The target is UPF0102 protein Ga0061068_101247, from Pseudomonadota.

Target sequence: MTRKPDFAPNPAPATSARAVGTAYEALAAAWIERQGVRLLARNAASRRGEIDLIGLHHGTLVFFEVRHRRRSDYGGAAESVTAAKQRRILAAARYWLNGPAGRHHMDRPCRFDVLAFDGEAQIPEWIQGAFDLGAAW

Starting binder sequence: SDEELVELAREVQYQAFLKLYKDSEYPVPFVVELRRKDGKLEFNLEAVPASDGSKSVERARKIVEEILKEVA

Backbone model:
């Protein structure tokens, strides 16, 4: 029996900022794998914070922050990762490394990258080493 | 549960994007929402932001249907 999920489209749903973010995170995950990154985790959430993507890039353990920027509204508004956000990312990364999935990678060099989608772009800007957490790391 | 449906939707989106890349197309982002109605799994798919993604959106719907057959 051929199954149809619905014969007519549901009314157009109101798309939330969270739903938009989730779509860009999934797109980023697929894109970065095409670039040769081996994904280890997606949406690594804990009470210590969230990491959007974690992967291996040429032997380096990379923690990715996925961002969608509204470029036309602000004309280059400061969308930099704030110091507070960087500290949360660091805490989440340390938590992941001390867990069962991460301990196999503790001796790897680490890097923190940003994947930024401007407007309706389907390909992100990949900013490698977007912030330095060395002193706090 | 609702939490299981959210996680399934995230996985379905990711797998669909991977399959779309096999066609050498850059897919537009889309949202998949899953819910249960009378014991049946339903989905809705919407491009984000809204765009003329008729070809990509049609392929995405077909791929999501195929993925969900494996779950159901």
């Amino acid at each position: 029996m051929t199954r149809k999920p619905d014969f007519a489209p549901n009314p157009a749903p109101a798309t939330s900022a969270r739903a938009v973010g989730t779509a860009y995170e999934a797109l980023a995950a697929a894109w970065i794998e095409r670039q040769g990154v081996r994904l280890l985790a997606r949406n690594a959430a804990s009470r210590r914070g969230e990491i959007d993507l974690i992967g291996l890039h040429h032997g380096t353990l990379v923690f990715f922050e996925v961002r969608h920027r509204r470029r036309s509204d602000y004309g280059g508004a400061a969308e930099s990762v704030t110091a507070a956000k960087q500290r949360r990312i660091l805490a989440a990364a340390r938590y992941w490394l001390n867990g069962p999935a991460g301990r196999h990678h503790m001796d790897r060099p680490c890097r923190f990258d940003v994947l930024a989608f401007d407007g309706e772009a389907q390909i992100p800007e990949w900013i490698q080493g977007a912030f330095d957490l060395g002193a706090a790391w | 549960s609702d939490e299981e449906l959210v996680e399934l939707a995230r996985e379905v989106q990711y797998q669909a994007f991977l399959k779309l890349y096999k066609d050498s197309e850059y897919p537009v982002p889309f949202v998949v929402e899953l819910r249960r109605k009378d014991g049946k799994l339903e989905f809705n798919l919407e491009a984000v932001p809204a765009s003329d993604g008729s070809k990509s959106v049609e392929r995405a719907r077909k791929i999501v249907e195929e993925i969900l057959k494996e779950v159901a």

All structures and binding effects described here are computed, not measured.

The first design, Leu18Arg + Ala50Pro, is predicted to stabilize the complex. Leu18, on the binder's first helix, rests against the target's Ala30. Arginine keeps that contact and adds a salt bridge to the target's Glu33. Pro50 makes no lasting contact, so the new charge pair is the likelier cause. Both mutations carry forward.

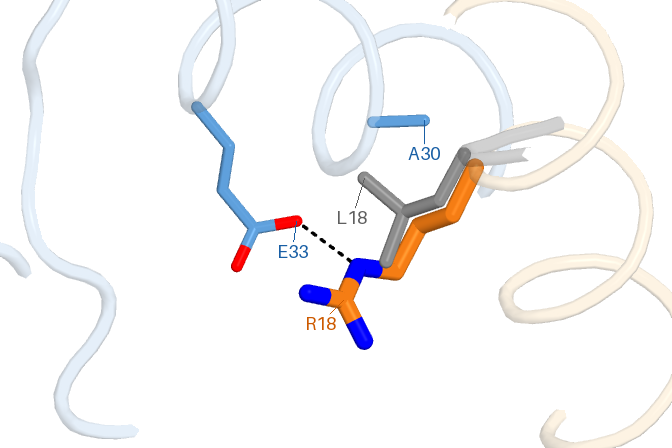
Leu18Arg beside Ala30 and Glu33, with the old side chain in gray, the new one in orange and target residues in blue. Dashes in these pictures mark polar contacts in a single prediction; the text goes by what most predictions agree on, which may be fewer bonds.

With Phe30Gly + Glu65Leu, computed binding drops sharply from the best design so far. Phe30, on the first strand, only grazes the target's Ala23, and position 65, on the second helix, is away from the interface. Yet the binder shifts, losing contacts with the target's Val20 and Tyr24 and a backbone hydrogen bond to Gln122. Phe30 may support the binder's own fold, which glycine would do poorly.

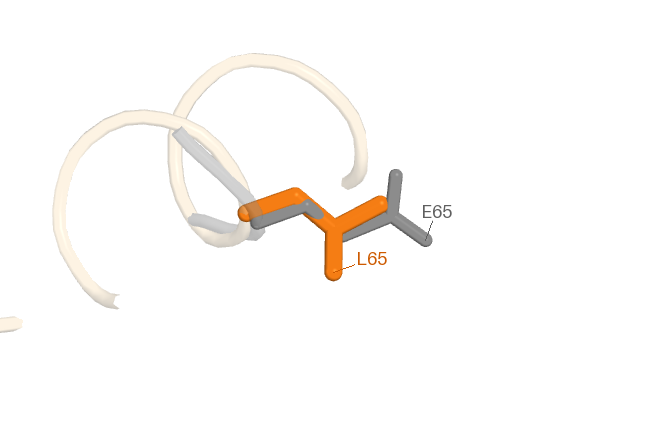
Glu65Leu, with the old binder laid onto the new pose and no target residue near enough to draw.

Phe30Gln + Leu41Met is predicted to destabilize the complex severely. The binder can no longer be placed reliably, so there are no new contacts to read. Neither original residue has much contact with the target, which suggests that Phe30, and perhaps Leu41 on the second strand, matter inside the binder.

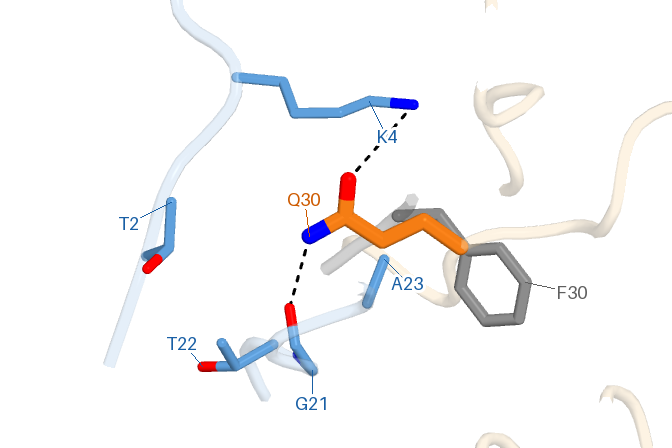
Phe30Gln with the target's Thr2, Lys4, Gly21, Thr22 and Ala23.

Glu42Asn + Asn44Asp + Arg61Phe leaves computed binding about where it was. These positions, on the second strand and second helix, have no steady hold on the target before or after. The mutations are not kept.

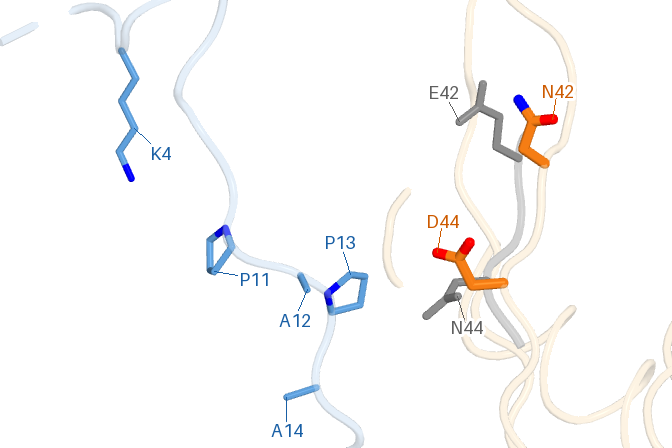
Asn44Asp and Glu42Asn with the target's Lys4 and Pro11 through Ala14.

Lys40Pro + Phe43Tyr + Pro49Asp also makes little predicted difference. On the second strand, Tyr43 picks up a contact with the target's Arg3, while Pro40 stays clear. Asp49 replaces a loop proline's contact with the target's Glu120 by a like charge nearby. A gain and a loss may cancel, or both may be minor; none of the three is kept.

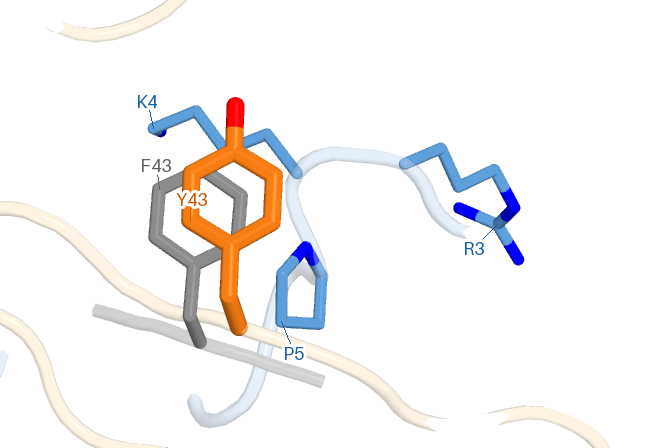
Phe43Tyr with the target's Arg3, Lys4 and Pro5.

Computed binding goes up with Arg10Asn + Val48Ile. On the first helix, Asn10 keeps arginine's contact with the target's Thr22 and adds a hydrogen bond to Arg42, whose positive charge plausibly suits a neutral amide better than another arginine. In the loop, isoleucine's extra carbon extends the contact from the target's Val20 to Tyr24. Either could explain the gain, and both join the best design so far.

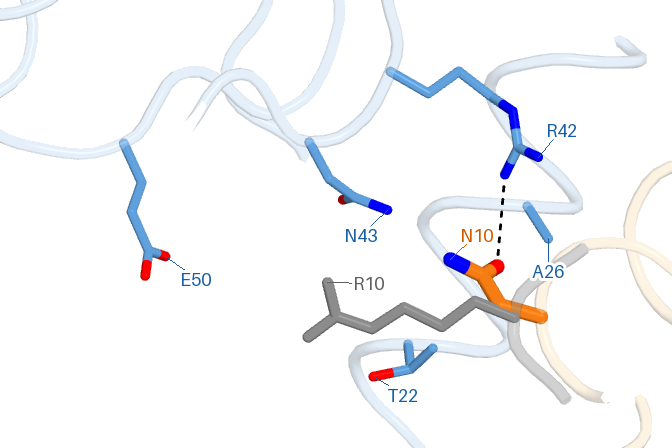
Arg10Asn with the target's Thr22, Ala26, Arg42, Asn43 and Glu50.

Arg18Lys + Ile48Phe is predicted to destabilize the complex. Lys18 still meets the target's Ala30, but here forms no salt bridge with Glu33. Phe48 keeps the target's Val20 and loses Tyr24, so a larger side chain does not bring more contact. The binder's Gln13 also leaves the target's Ala23.

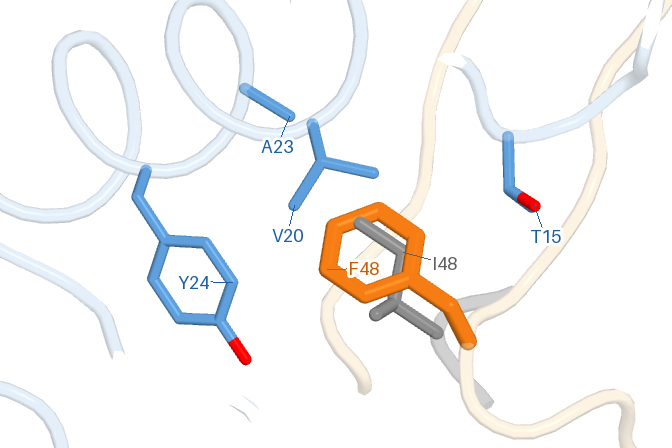
Ile48Phe with the target's Thr15, Val20, Ala23 and Tyr24.

Val31Met + Glu46Tyr lowers computed binding. Val31, on the first strand, touches the target's Thr15 and Ala19, whereas methionine keeps only Ala19. On the second strand, position 46 swaps a faint contact with the target's Thr15 for one with Ala8. Compact, branched valine may simply fit better than a long, flexible chain.

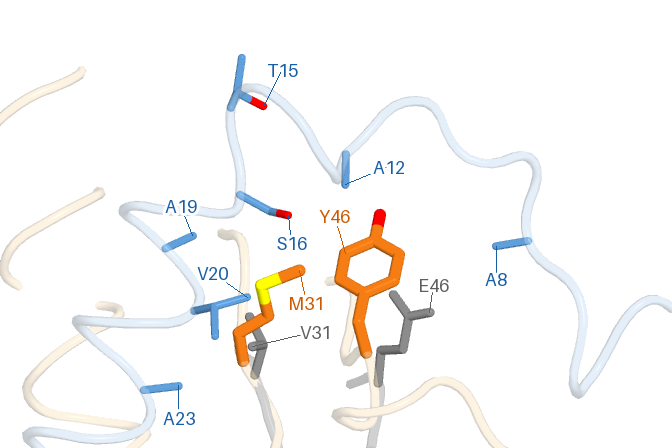
Val31Met and Glu46Tyr with target residues including Ala8, Thr15 and Ala19.

For Tyr14Ile + Glu46Gly, computed binding falls steeply. From the first helix, Tyr14 lies across the target's Ala29, Ala30, Glu33, Leu39 and Arg42, and hydrogen bonds to Glu33. Isoleucine, lacking both the broad ring and the hydroxyl, retains only Ala29 and Arg42, and the binder's Asn10 leaves the target's Thr22. Losing the tyrosine is probably the main cost, though Gly46 could also loosen its strand.

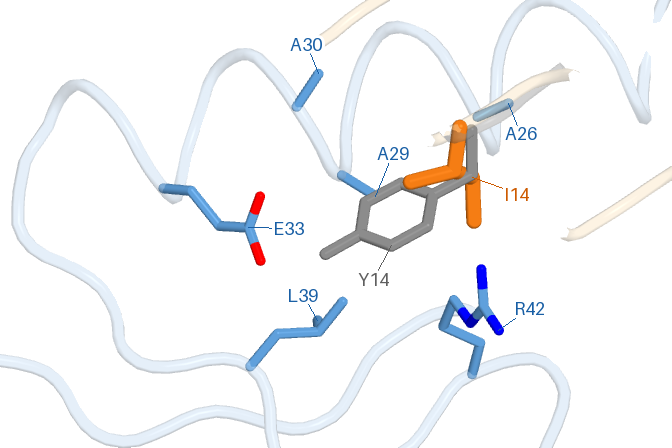
Tyr14Ile with the target's Ala26, Ala29, Ala30, Glu33, Leu39 and Arg42.

Tyr14Gln + Phe17Leu is predicted to destabilize the complex greatly. Glutamine trades all of the tyrosine's contacts for a hydrogen bond to the target's Arg42. One helical turn along, Leu17 still meets the target's Ala26 and Leu27, as phenylalanine does. The binder shifts, and its Glu11 loses a salt bridge to the target's Arg42. Polarity alone seems a poor substitute for the ring at position 14.

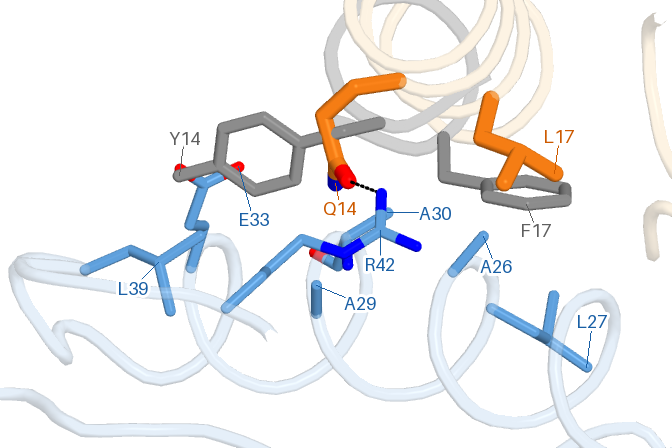
Tyr14Gln and Phe17Leu with target residues including Ala26, Leu27, Glu33 and Arg42.

Arg18Lys + Pro29Tyr brings a large fall in computed binding. This time lysine keeps the salt bridge to the target's Glu33, which directs suspicion to the loop. Pro29 nestles against the target's Tyr24, Leu27 and Gln122. Tyrosine keeps these and adds Ala23, but the binder moves, losing contacts with the target's Ala19 and Val20 and its Tyr26 backbone hydrogen bond to the target's Gln122. The ring may be too bulky here.

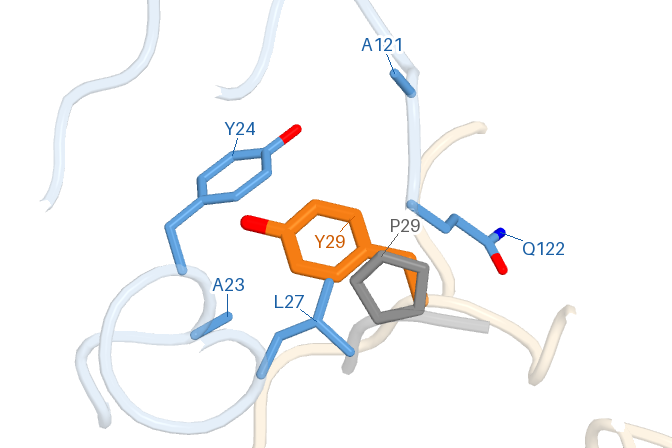
Pro29Tyr with the target's Ala23, Tyr24, Leu27, Ala121 and Gln122.

The prediction for Tyr21Arg + Pro29Asp is a far less stable complex, with no dependable placement of the binder. Tyr21, on the first helix, had covered the target's Leu27, Ala30, Trp31 and Arg34. Both mutations bring charge to largely nonpolar patches, and the new arginine would sit near the target's Arg34. Either could be responsible.

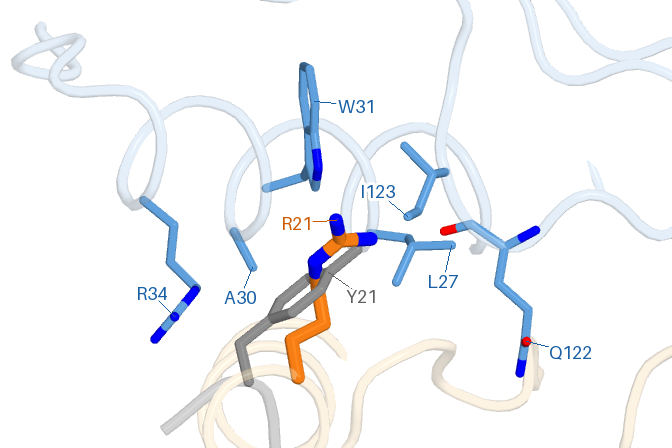
Tyr21Arg, laid onto the earlier design's pose, with target residues including Leu27, Ala30, Trp31 and Arg34.

Computed binding goes down with Tyr26Met + Pro49Lys. In the loop after the first helix, Met26 preserves tyrosine's contacts with the target's Gln122 and Ile123, including the backbone hydrogen bond. Lys49 touches the target's Glu120, as proline does, without forming a salt bridge. These contacts do not explain the loss.

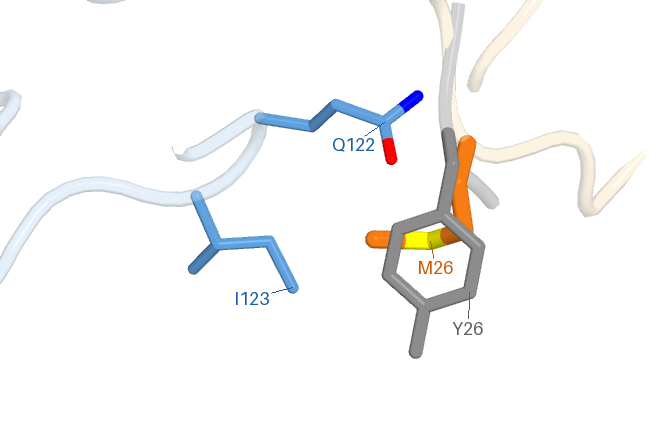
Tyr26Met with the target's Gln122 and Ile123.

Asn10Lys + Phe17Tyr + Leu45Ala is predicted to weaken the complex. Lys10 still touches the target's Thr22, but gives up the hydrogen bond to Arg42 and restores a positive charge. Tyr17 keeps the target's Ala26 and Leu27 while adding a hydroxyl to that nonpolar surface, and the binder's Arg18 slips off the target's Ala30. Ala45, on the second strand, makes no steady contact. The blame cannot be divided among the three.

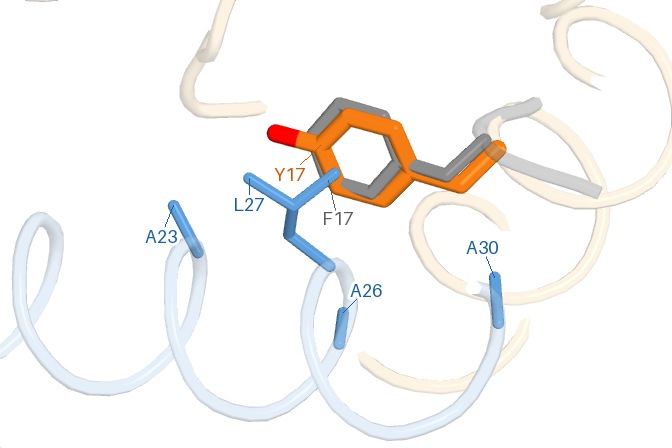
Phe17Tyr with the target's Ala23, Ala26, Leu27 and Ala30.

Tyr21Leu + Tyr26Ala + Asn44Ala is predicted to stabilize the complex. Leu21 keeps the target's Ala30, Trp31 and Arg34 but releases Leu27. Ala26 still touches the target's Gln122 and Ile123, although the backbone hydrogen bonds from binder positions 26 and 27 to Gln122 disappear. Position 44 stays off the interface. Lost contacts do not explain a gain, though smaller side chains might ease crowding. All three mutations carry forward.

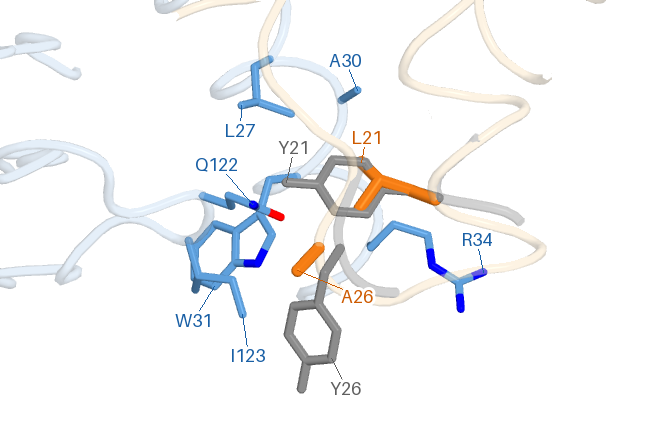
Tyr21Leu and Tyr26Ala with the target's Leu27, Ala30, Trp31, Arg34, Gln122 and Ile123.

With Lys22Glu + Glu46Ala, computed binding holds roughly steady. Position 22, on the first helix, only brushes the target's Arg34, and reversing its charge creates no salt bridge. Ala46 loses a faint contact with the target's Thr15, and the binder's Gln13 leaves the target's Ala23, at little apparent cost. The best design so far stands.

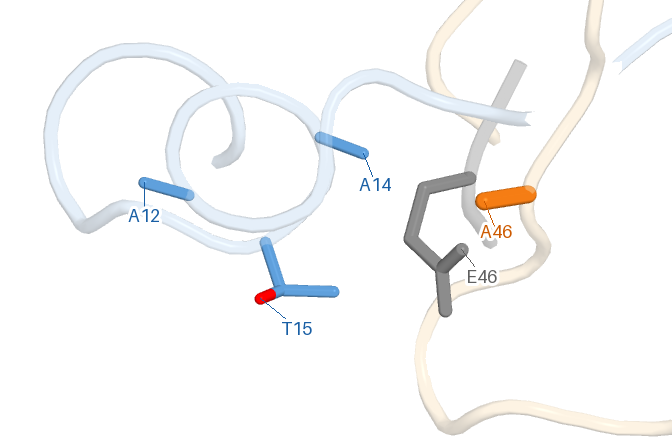
Glu46Ala with the target's Ala12, Ala14 and Thr15.

Val28Glu + Ser56Gly sends computed binding far down. The loop residue Val28 only skims the target's Gln122, while glutamate forms a salt bridge with the target's Arg48 in a different binding arrangement altogether. Position 56 makes no steady contact either way, though glycine could weaken the second helix. The new charge pair apparently cannot make up for leaving the original fit.

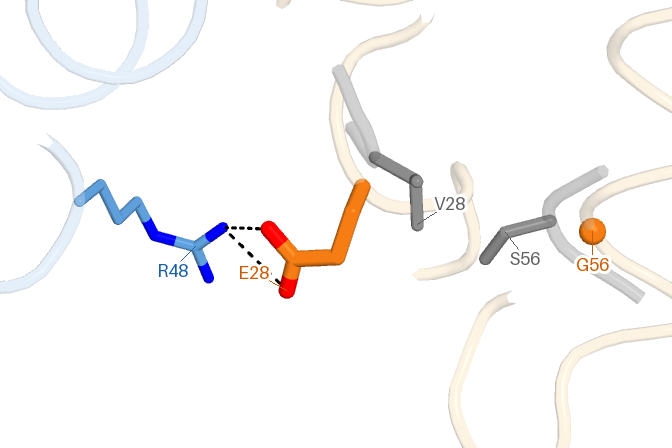
Val28Glu and Ser56Gly with the target's Arg48, the old binder laid onto the new pose.

The best design overall carries Arg10Asn + Leu18Arg + Tyr21Leu + Tyr26Ala + Asn44Ala + Val48Ile + Ala50Pro. Its computed binding is far above that of the starting design, and its interface is predicted with confidence.

Final binder sequence: SDEELVELANEVQYQAFRKLLKDSEAPVPFVVELRRKDGKLEFALEAIPPSDGSKSVERARKIVEEILKEVA

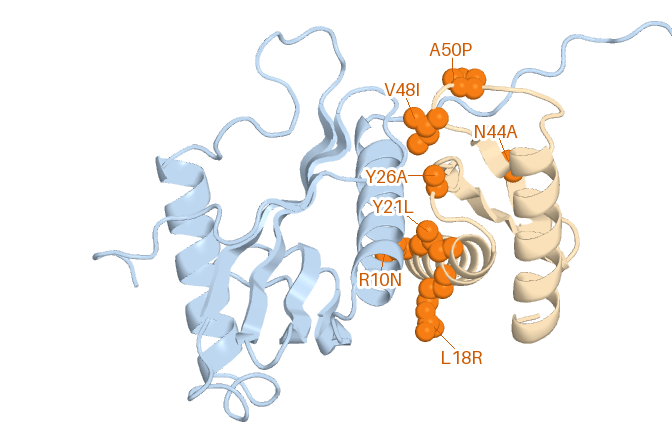
The whole final complex, with the target in pale blue, the binder in pale orange and side chains that differ from the start as orange spheres.

For this target, the predictions favor a binder helix that covers an alanine-rich surface with nonpolar side chains and pairs with the charges along its edge. The binder's Tyr14 appears central, supplying a broad ring and a hydrogen bond to the target's Glu33. Phe17 covers the target's Ala26 and Leu27, and Leu21 suffices against Trp31. On the binder, Arg18 pairs with the target's Glu33 and Glu11 with the target's Arg42. Neutral asparagine is favored at position 10, although its hydrogen bond is absent from the final model.

Beyond the helix, the predictions favor compact, nonpolar binder residues: Ala26 by the target's Gln122 and Ile123, Pro29 against Tyr24 and Leu27, Val31 against Thr15 and Ala19, and Ile48 across Val20 and Tyr24. They argue against replacing the binder's Tyr14 or Phe30, adding bulk at positions 29, 31 or 48, and placing charge at 21, 28 or 29. Since every mutation was tested alongside others, each of these preferences remains an inference.